User: A tyrosine on a strand stands out in the binding site of this cyclophilin-like domain-containing protein from Bacteroidota.

The target is: MIKQITLLGSILAFGIACEKSATLPNENIVVEEAPKDSISMKEDSIVVKVGNQSFTAALLNNETAKAFKALLPVTLKMTELNANEKYASLPKHLPISPIVPSRIQAGDLMMYGTNTLVLFYQPLLTTYSYTKLGSIIDPTKLAKAVGNADVTIHFDIK

The starting 79-residue minibinder is: MSEEEKKKLRKEFKKILKKMKKEIDKNPDLAEKYEEMLDDLSPEEFYEVLKDDLDFYDEIMKAEIELRKAKAKKRKEQQ

Predicted complex (target, then binder):
Amino acid sequence: MIKQITLLGSILAFGIACEKSATLPNENIVVEEAPKDSISMKEDSIVVKVGNQSFTAALLNNETAKAFKALLPVTLKMTELNANEKYASLPKHLPISPIVPSRIQAGDLMMYGTNTLVLFYQPLLTTYSYTKLGSIIDPTKLAKAVGNADVTIHFDIK
Amino acid sequence: MSEEEKKKLRKEFKKILKKMKKEIDKNPDLAEKYEEMLDDLSPEEFYEVLKDDLDFYDEIMKAEIELRKAKAKKRKEQQ
């Protein structure tokens, strides 16, 4: 079983890598869209409300963030995890492009899998995979606003 | 590699993952071991293998959240 999984994983990774090499892997690396993300942040934003506090989150210019925005408004009872994140299930599967971001910032808004929304409120290092939606522009008061327990968060179009 | 060969490999890998999930359901202690063995695939490659069965893909992702909760609880109890 273990050797079977490792062998099949290596074959799939080898086959995919060969095709990516033939199609210029740099295009895939640049897909992070850092310059476009900066431009999209100014034009594409949402409101995140927690109790009496309102935060503005800038959305990335990707298909996942577009699909998430199309669900709004949404109110989610978000579950506390690890003193650094809140998560909740969305009613739909979203298109995703998961990566390991390695370093997460407070205010980052991400998908875990295709239907779990995650709002991070502390910085951390991670080995888990996410699809980034965007981030809260000024997360300074976010941790205090969300607290250390489950919390209801409202997401709405700005 | 042809699209038909890729499709066949994805089907085989999906069968292996479903068998792993069944074993983990019977013995949750195996989850951490199998999680480590899947590190050879990039997250995008893992999603590509399972994207025609999103319910199963998300079942695996939610199982990882439960593993994180269990690890966090153990750390608190050991403090």
């Amino acid at each position: 079983m273990i050797k079977q999984i490792t062998l099949l994983g290596s074959i799939l990774a080898f086959g995919i890598a060969c095709e990516k090499s033939a199609t210029l892997p740099n295009e895939n690396i640049v897909v992070e869209e850092a310059p476009k993300d900066s431009i999209s942040m100014k034009e594409d934003s949402i409101v995140v409300k927690v109790g009496n506090q309102s935060f503005t989150a800038a959305l990335l210019n990707n298909e996942t963030a577009k699909a998430f925005k199309a669900l709004l408004p949404v109110t989610l009872k978000m579950t506390e995890l690890n003193a650094n994140e809140k998560y909740a299930s969305l009613p739909k599967h979203l298109p995703i492009s998961p990566i390991v971001p390695s370093r997460i910032q407070a205010g980052d808004l991400m998908m875990y899998g295709t239907n779990t929304l995650v709002l991070f409120y502390q910085p951390l290092l991670t080995t888990y995979s996410y699809t980034k939606l965007g981030s809260i522009i000024d997360p300074t008061k976010l941790a205090k606003a969300v607290g250390n327990a489950d919390v209801t968060i409202h997401f709405d179009i700005k | 590699m042809s699209e038909e060969e890729k499709k066949k490999l994805r089907k085989e890998f999906k069968k292996i993952l479903k068998k792993m999930k069944k074993e983990i359901d019977k013995n949750p202690d195996l989850a951490e071991k199998y999680e480590e063995m899947l590190d050879d695939l990039s997250p995008e490659e893992f999603y590509e293998v399972l994207k025609d069965d999103l319910d199963f893909y998300d079942e695996i992702m939610k199982a990882e959240i439960e593993l994180r909760k269990a690890k966090a609880k153990k750390r608190k109890e050991q403090q």

How do they meet?

Advisor: All structures and outcomes here are computed predictions, untested by experiment. That tyrosine, target Tyr112, meets Met61, Glu64, Ile65 and Arg68 on the binder's fourth helix. The third helix covers the target loop around Pro98, and the first two lie against the target's N-terminal segment. Each mutant changes the template, meaning the best binder so far.

User: Does changing lysine 6 to serine and lysine 69 to methionine hurt binding?

Advisor: Yes, it hurts predicted binding. In the template, binder Lys6 forms a salt bridge with target Glu19, while binder Lys69 rests against target Tyr87 and hydrogen-bonds to it. The mutant has no reliable placement, perhaps because both charged amino groups are gone.

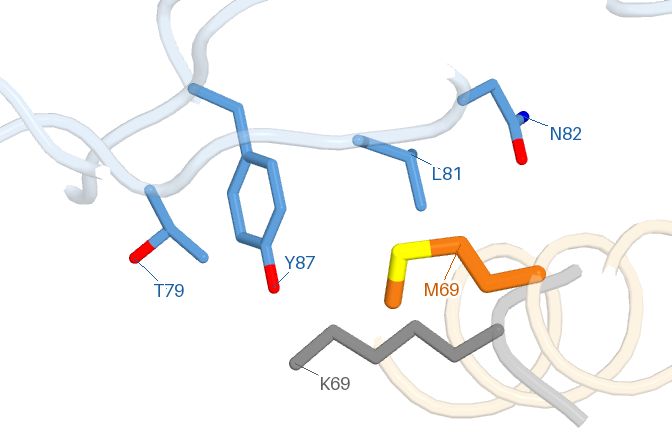
Lysine 69 to methionine is overlaid on the template pose near target Tyr87, with the old side chain gray, the new orange and target residues blue. Each close-up shows one of several predicted models, with close polar atoms joined by dashes; only those that persist from model to model count as bonds in the text.

User: Does methionine 1 to asparagine, with methionine 61 to glutamine, make the binder less effective?

Advisor: Yes, far less effective in the prediction. Binder Met1 has no stable contact, whereas Met61 lies against target Tyr112 and Gly113. That makes the flexible, polar glutamine the likelier cause, though the mutant's pose is too uncertain to tell.

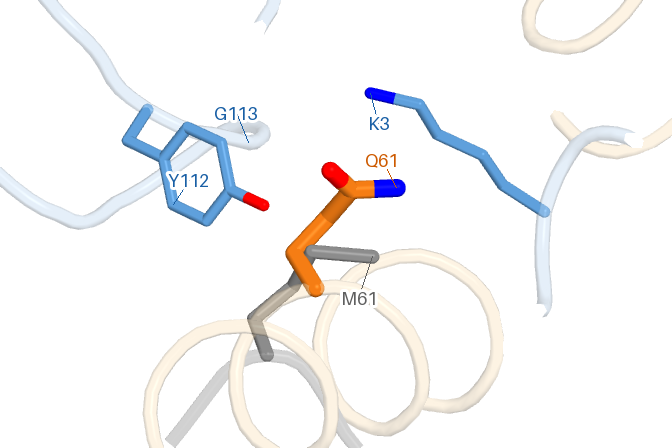
Methionine 61 to glutamine appears beside target Tyr112 and Gly113.

User: How do methionine 37 to valine and glutamate 64 to tyrosine alter the interaction?

Advisor: The modelled interaction is diminished. Binder position 37, on the second helix, switches from target Ile2 to Ile5. Binder Tyr64 leans on target Tyr112 and Tyr128 but lacks glutamate's hydrogen bond to Tyr112, so the added packing may be a poor trade.

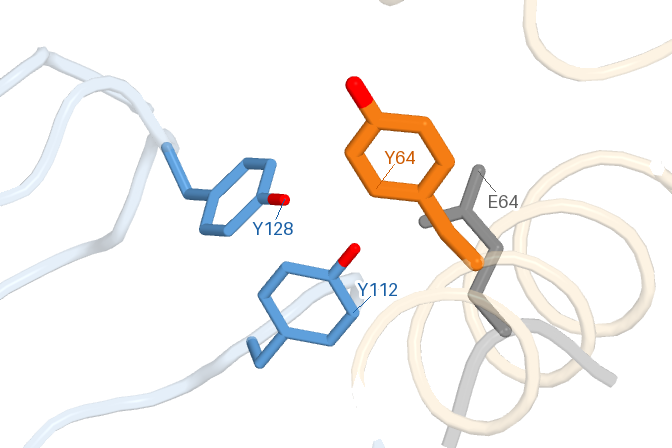
Glutamate 64 to tyrosine appears with target Tyr112 and Tyr128.

User: Do aspartate 58 to glutamate and methionine 61 to threonine hurt binding?

Advisor: Yes, predicted binding suffers greatly, and no dependable pose emerges. Binder Asp58 hydrogen-bonds to target His93 and to both the side chain and backbone of Thr114. Glutamate may overreach this arrangement, while threonine may fall short of target Tyr112.

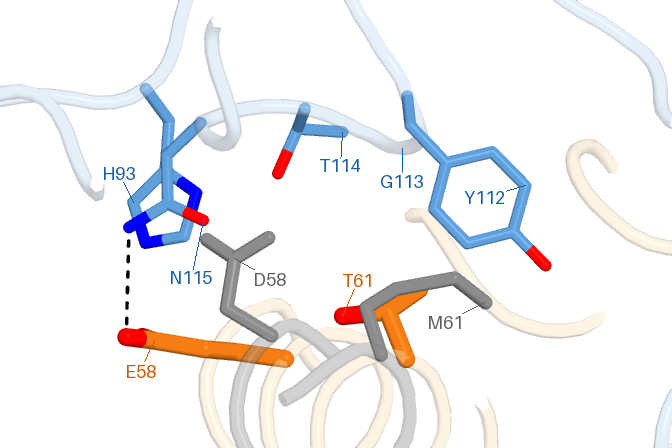
Aspartate 58 to glutamate and methionine 61 to threonine appear with target His93, Tyr112 and Thr114.

User: Is the binder less effective with tyrosine 57 to isoleucine and lysine 69 to methionine?

Advisor: Yes, it is expected to be far less effective. Binder Tyr57, on the fourth helix, covers target Ile96, Gly113 and Thr114. Branched isoleucine probably replaces that flat ring poorly, and methionine cannot reproduce lysine's bond to target Tyr87. The new contacts are unresolved.

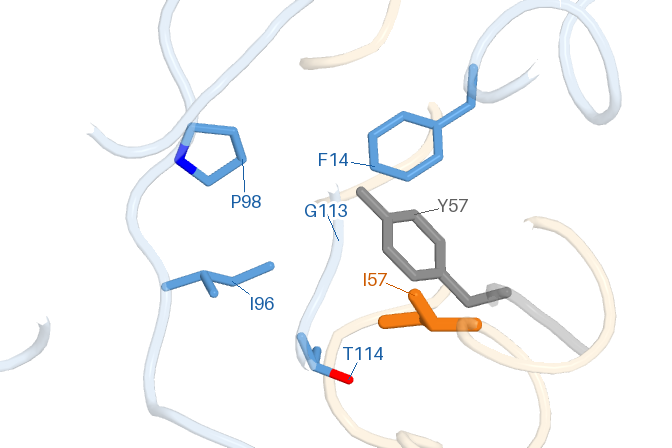
Tyrosine 57 to isoleucine appears among target Ile96, Gly113 and Thr114.

User: State how proline 43 to glutamate and tyrosine 57 to phenylalanine alter the interaction.

Advisor: The predicted interaction weakens. Binder Phe57 keeps tyrosine's partners. On the third helix, binder Glu43 retains proline's contacts with target Pro98 and Ser129, loses Ile99 and Val100, and bonds to the Gly113 backbone. The binder shifts and its Tyr47 leaves target Pro98. Lost nonpolar packing may outweigh gains such as binder Glu35 bonding to target Tyr128.

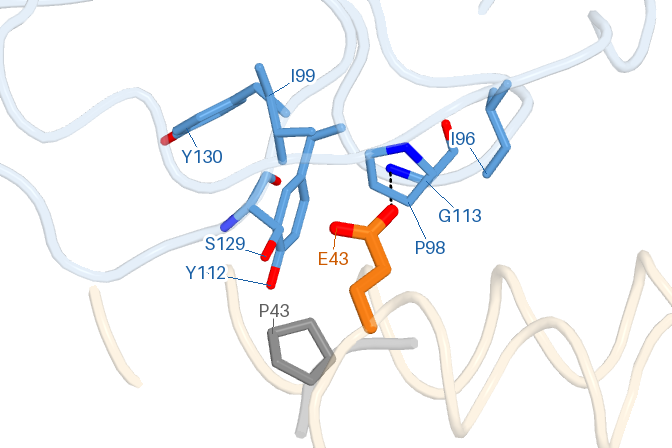
Proline 43 to glutamate appears with target Pro98, Gly113 and Ser129.

User: Does leucine 41 to lysine, with valine 49 to lysine, hurt binding?

Advisor: Yes, computed binding falls sharply. Binder Leu41, in a loop, sits against target Gly9, and binder Val49 grazes target Leu12. Two charges probably suit this nonpolar stretch badly, though the mutant cannot be placed with confidence.

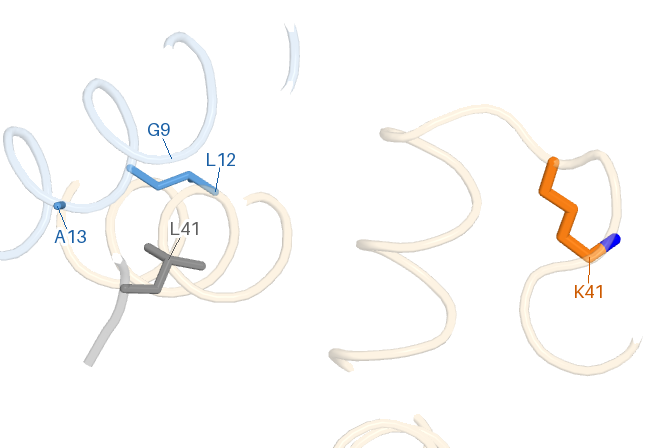
Leucine 41 to lysine is overlaid on the template pose near target Gly9, Leu12 and Ala13.

User: Do valine 49 to proline and tyrosine 57 to histidine render the binder less effective?

Advisor: Yes, far less effective as modelled, with no trustworthy pose. Proline may distort the third helix near target Leu12, and histidine offers target Ile96 a smaller, more polar ring than tyrosine does. Either could be responsible.

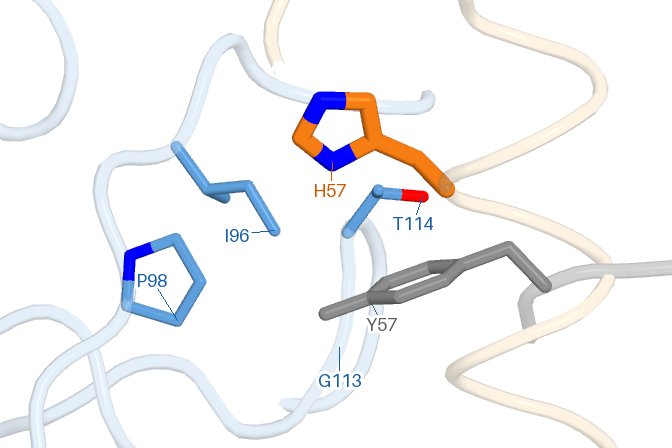
Tyrosine 57 to histidine is overlaid on the template pose near target Ile96 and Thr114.

User: What do tyrosine 47 to arginine and glutamate 64 to leucine do to the interaction?

Advisor: It is predicted to be greatly diminished. Binder Tyr47 lies on target Ile96 and Pro98, a nonpolar patch unlikely to welcome a charge. Leucine also cannot make glutamate's hydrogen bond to target Tyr112. Where this mutant sits is uncertain.

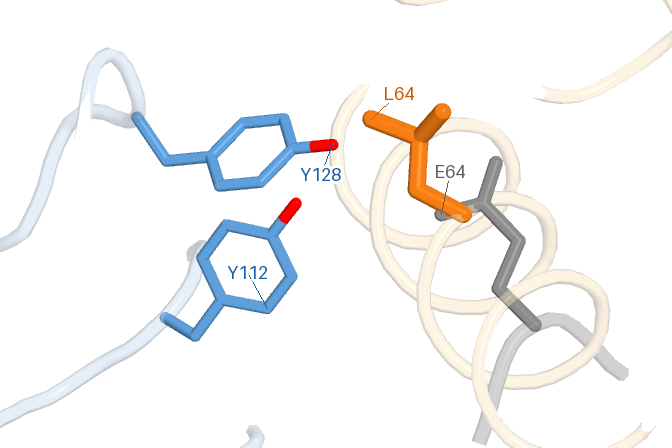
Glutamate 64 to leucine appears beside target Tyr112 and Tyr128.

User: Do aspartate 39 to asparagine and methionine 61 to histidine hurt binding?

Advisor: No, they help predicted binding, and this mutant becomes the template. Binder position 39 has no lasting contact before or after, and His61 meets target Tyr112 and Gly113 as methionine does. A ring may fit better against the tyrosine, but the unchanged contacts do not explain the gain.

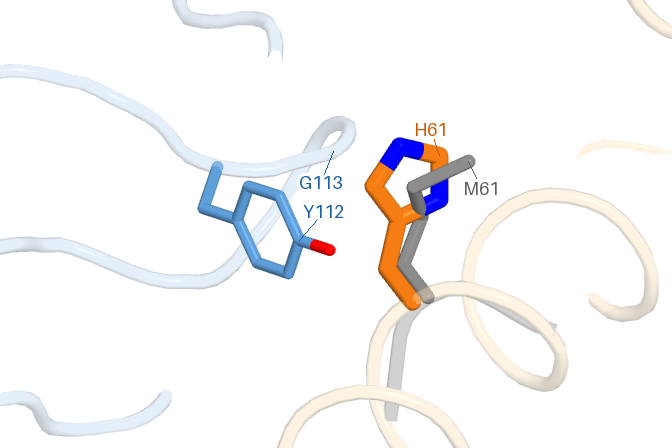
Methionine 61 to histidine appears beside target Tyr112 and Gly113.

User: Is the binder less effective with leucine 54 to isoleucine and arginine 68 to glutamine?

Advisor: Yes, far less effective by prediction, with its placement unresolved. Binder Leu54 touches target His93. Binder Arg68 forms a salt bridge with target Glu85 and hydrogen-bonds to Tyr112 and Tyr130. Shorter, neutral glutamine probably cannot sustain that network, although isoleucine's branching may also matter.

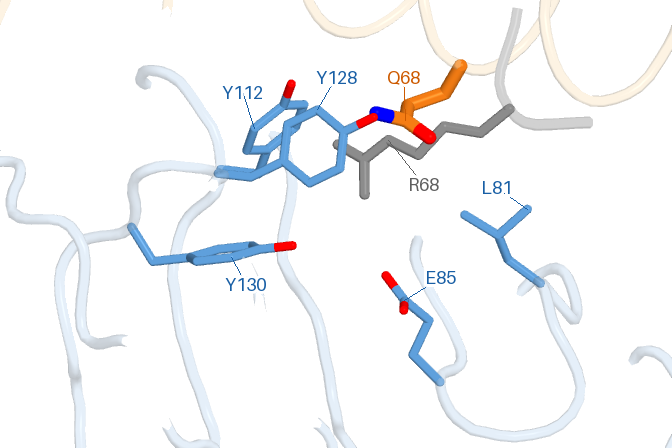
Arginine 68 to glutamine is overlaid on the template pose near target Glu85, Tyr112 and Tyr130.

User: How do aspartate 40 to lysine and aspartate 58 to phenylalanine alter the interaction?

Advisor: The computed interaction is much weaker. Binder Asp40 only brushes target Ser10, while binder Asp58 bonds to target His93 and Thr114. No clear pose emerges, plausibly because phenylalanine brings bulk to that polar spot and cannot replace the bonds.

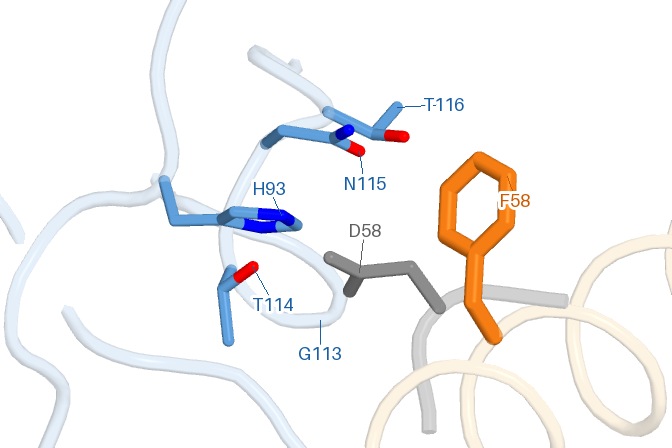
Aspartate 58 to phenylalanine is overlaid on the template pose near target His93 and Thr114.

User: Does lysine 33 to valine, with tyrosine 47 to serine, hurt binding?

Advisor: Yes, it is expected to hurt severely. Binder Lys33 hardly reaches target Ile2, so suspicion falls on serine, which seems too small to cover target Ile96 and Pro98 as tyrosine does. The mutant's own contacts are uncertain.

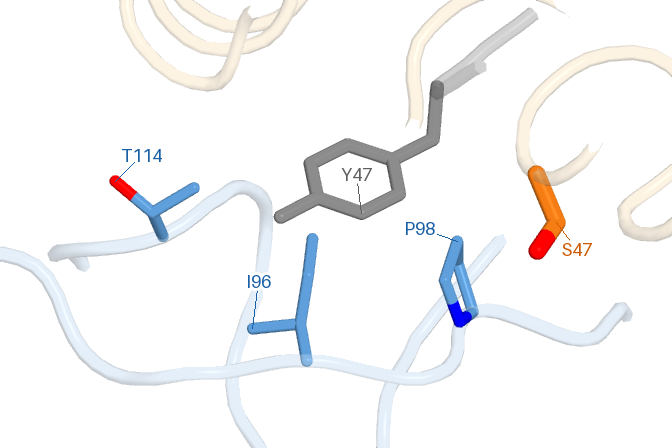
Tyrosine 47 to serine is overlaid on the template pose near target Ile96 and Pro98.

User: Do tyrosine 57 to serine and aspartate 58 to glutamine make the binder less effective?

Advisor: Yes, far less effective in the prediction, and without a settled pose. Both original residues hold the target loop around Thr114. Removing the ring while lengthening and neutralizing its neighbor probably disrupts packing and hydrogen bonding together.

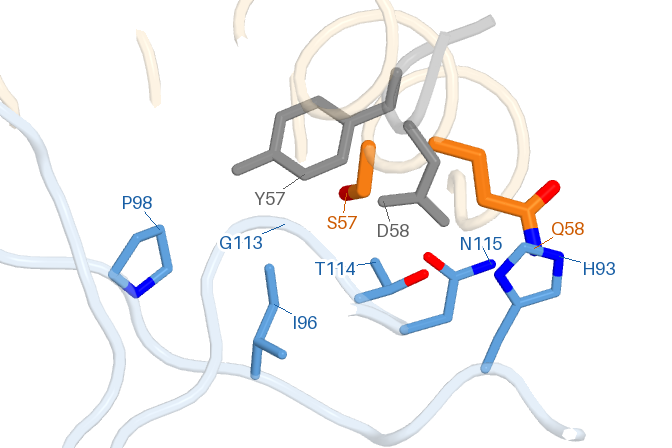
Tyrosine 57 to serine and aspartate 58 to glutamine are overlaid on the template pose near target His93, Ile96 and Thr114.

User: State how glutamate 23 to proline and glutamate 64 to proline alter the interaction.

Advisor: The modelled interaction is greatly diminished. Binder Glu23 touches target Met1, and binder Glu64 bonds to target Tyr112. Both glutamates sit in helices, where proline interrupts backbone hydrogen bonding, so damage to the fold may explain why no reliable complex appears.

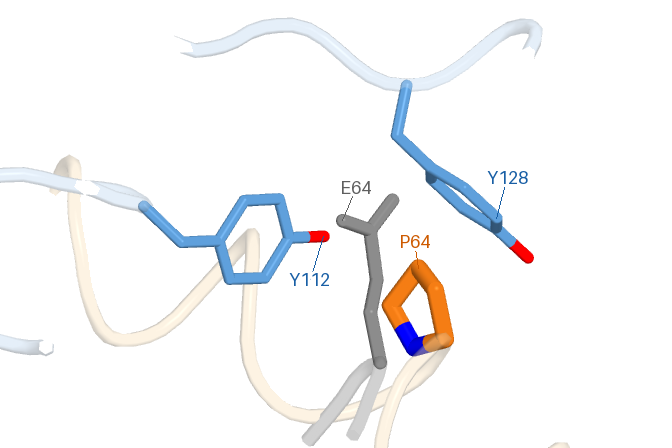
Glutamate 64 to proline is overlaid on the template pose near target Tyr112 and Tyr128.

User: Do leucine 41 to glutamine and isoleucine 65 to valine hurt binding?

Advisor: Yes, predicted binding drops steeply, leaving the pose in doubt. Binder Leu41 now only skims target Gly9 and Ala13, whereas binder Ile65 nestles against target Tyr87 and Tyr112. Valine may underfill that space, though glutamine could share the blame.

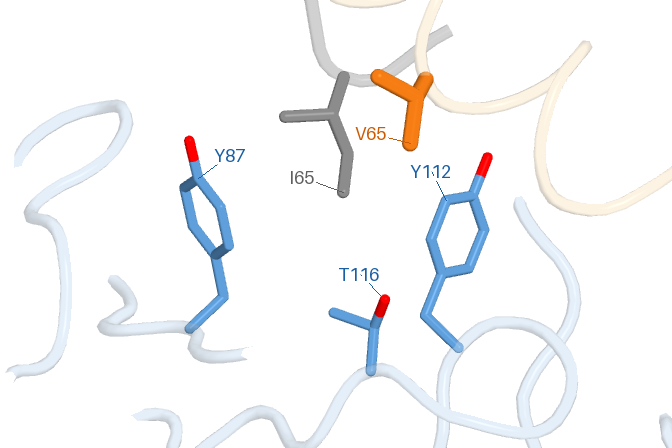
Isoleucine 65 to valine is overlaid on the template pose near target Tyr87 and Tyr112.

User: Is the binder less effective with aspartate 40 to serine and phenylalanine 56 to leucine?

Advisor: No, it is predicted to be more effective, and both changes join the template. Binder Asp40's faint contact with target Ser10 goes, and neither new residue steadily touches the target. The pose shifts: binder Leu54 reaches target Thr114, binder Phe13 leaves target Leu12, and target Glu19 loses both its salt bridge to binder Lys6 and its like-charge neighbor, binder Glu3. The benefit is presumably indirect.

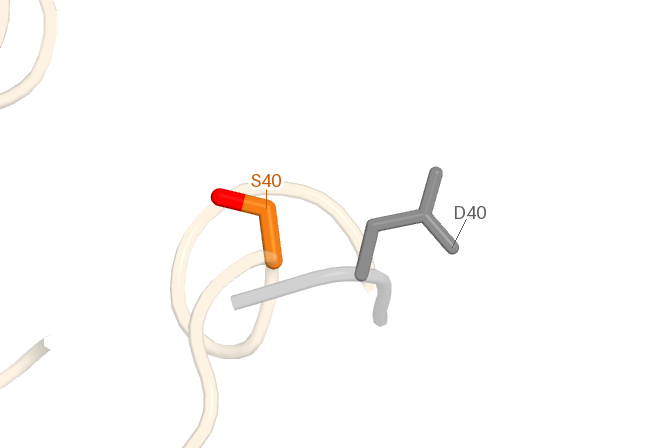
Aspartate 40 to serine is shown with the old binder overlaid on the new pose and no target residue near enough to draw.

User: What do glutamate 35 to phenylalanine and glutamate 44 to glutamine do to the interaction?

Advisor: The predicted interaction is enhanced, and the template takes both changes. Binder Phe35 rests against target Tyr128, which glutamate scarcely reaches, and binder Gln44 newly grazes target Pro98. Binder Pro43 regains target Pro98 and Ser129, binder Leu54 returns from target Thr114 to His93, and binder Arg68 loses target Tyr112. Ring-to-ring packing plausibly helps, but neither change is tested alone.

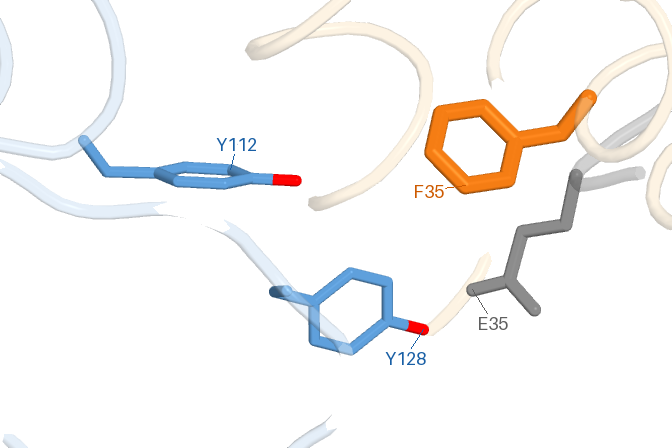
Glutamate 35 to phenylalanine appears near target Tyr112 and Tyr128, with the old binder overlaid on the new pose.

User: Do histidine 61 to methionine and glutamate 64 to glutamine hurt binding?

Advisor: Yes, they hurt modelled binding, so the template stays. Binder Met61 keeps histidine's partners. Binder Gln64 touches target Tyr112 and Tyr128 but bonds only to Tyr112, whereas glutamate bonds to both. The pose shifts and binder Phe35 leaves target Tyr128, suggesting that a looser hold on this tyrosine is costly.

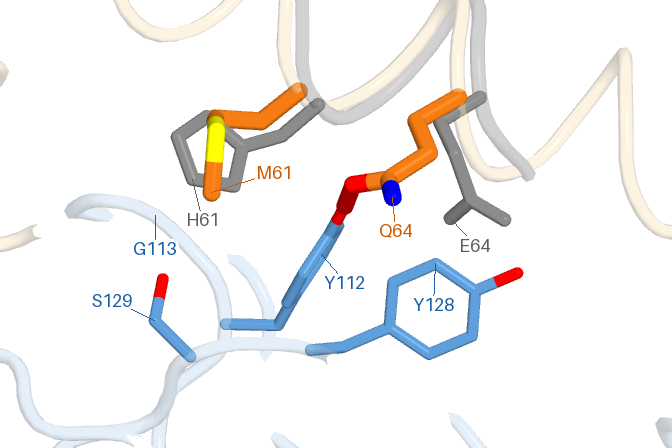
Histidine 61 to methionine and glutamate 64 to glutamine appear with target Tyr112, Gly113 and Tyr128.

User: Which design is best overall, and what does this target want?

Advisor: The best carries Phe35, Asn39, Ser40, Gln44, Leu56 and His61. It is predicted to bind far better than the start, with a confidently modelled interface.

Its sequence is: MSEEEKKKLRKEFKKILKKMKKEIDKNPDLAEKYFEMLNSLSPQEFYEVLKDDLDLYDEIHKAEIELRKAKAKKRKEQQ

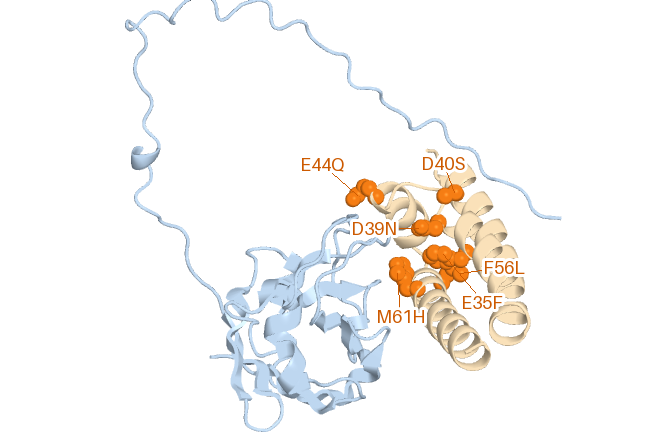
The final complex shows the target in pale blue, the binder in pale orange and side chains that differ from the start as orange spheres.

The predictions favor a fourth helix that combines close packing with well-placed polar groups. That means binder Tyr57 over target Ile96, a short carboxylate at binder position 58 for target His93 and Thr114, and nonpolar binder Leu54 against that same histidine. Further along, binder His61 and Ile65 lie against target Tyr112, and binder Glu64 bonds to target Tyr112 and Tyr128. Long, positive binder Arg68 and Lys69 reach target Glu85 and Tyr87, respectively.

Elsewhere, they favor the rings of binder Pro43 and Tyr47 around target Pro98, and an aromatic at binder position 35 facing target Tyr128. They disfavor shrinking the binder's contact tyrosines, enlarging its Asp58, replacing its Glu64 or Arg68, putting charges on nonpolar patches and adding prolines within helices. Because every mutant carries two changes, these preferences for individual positions remain inferences.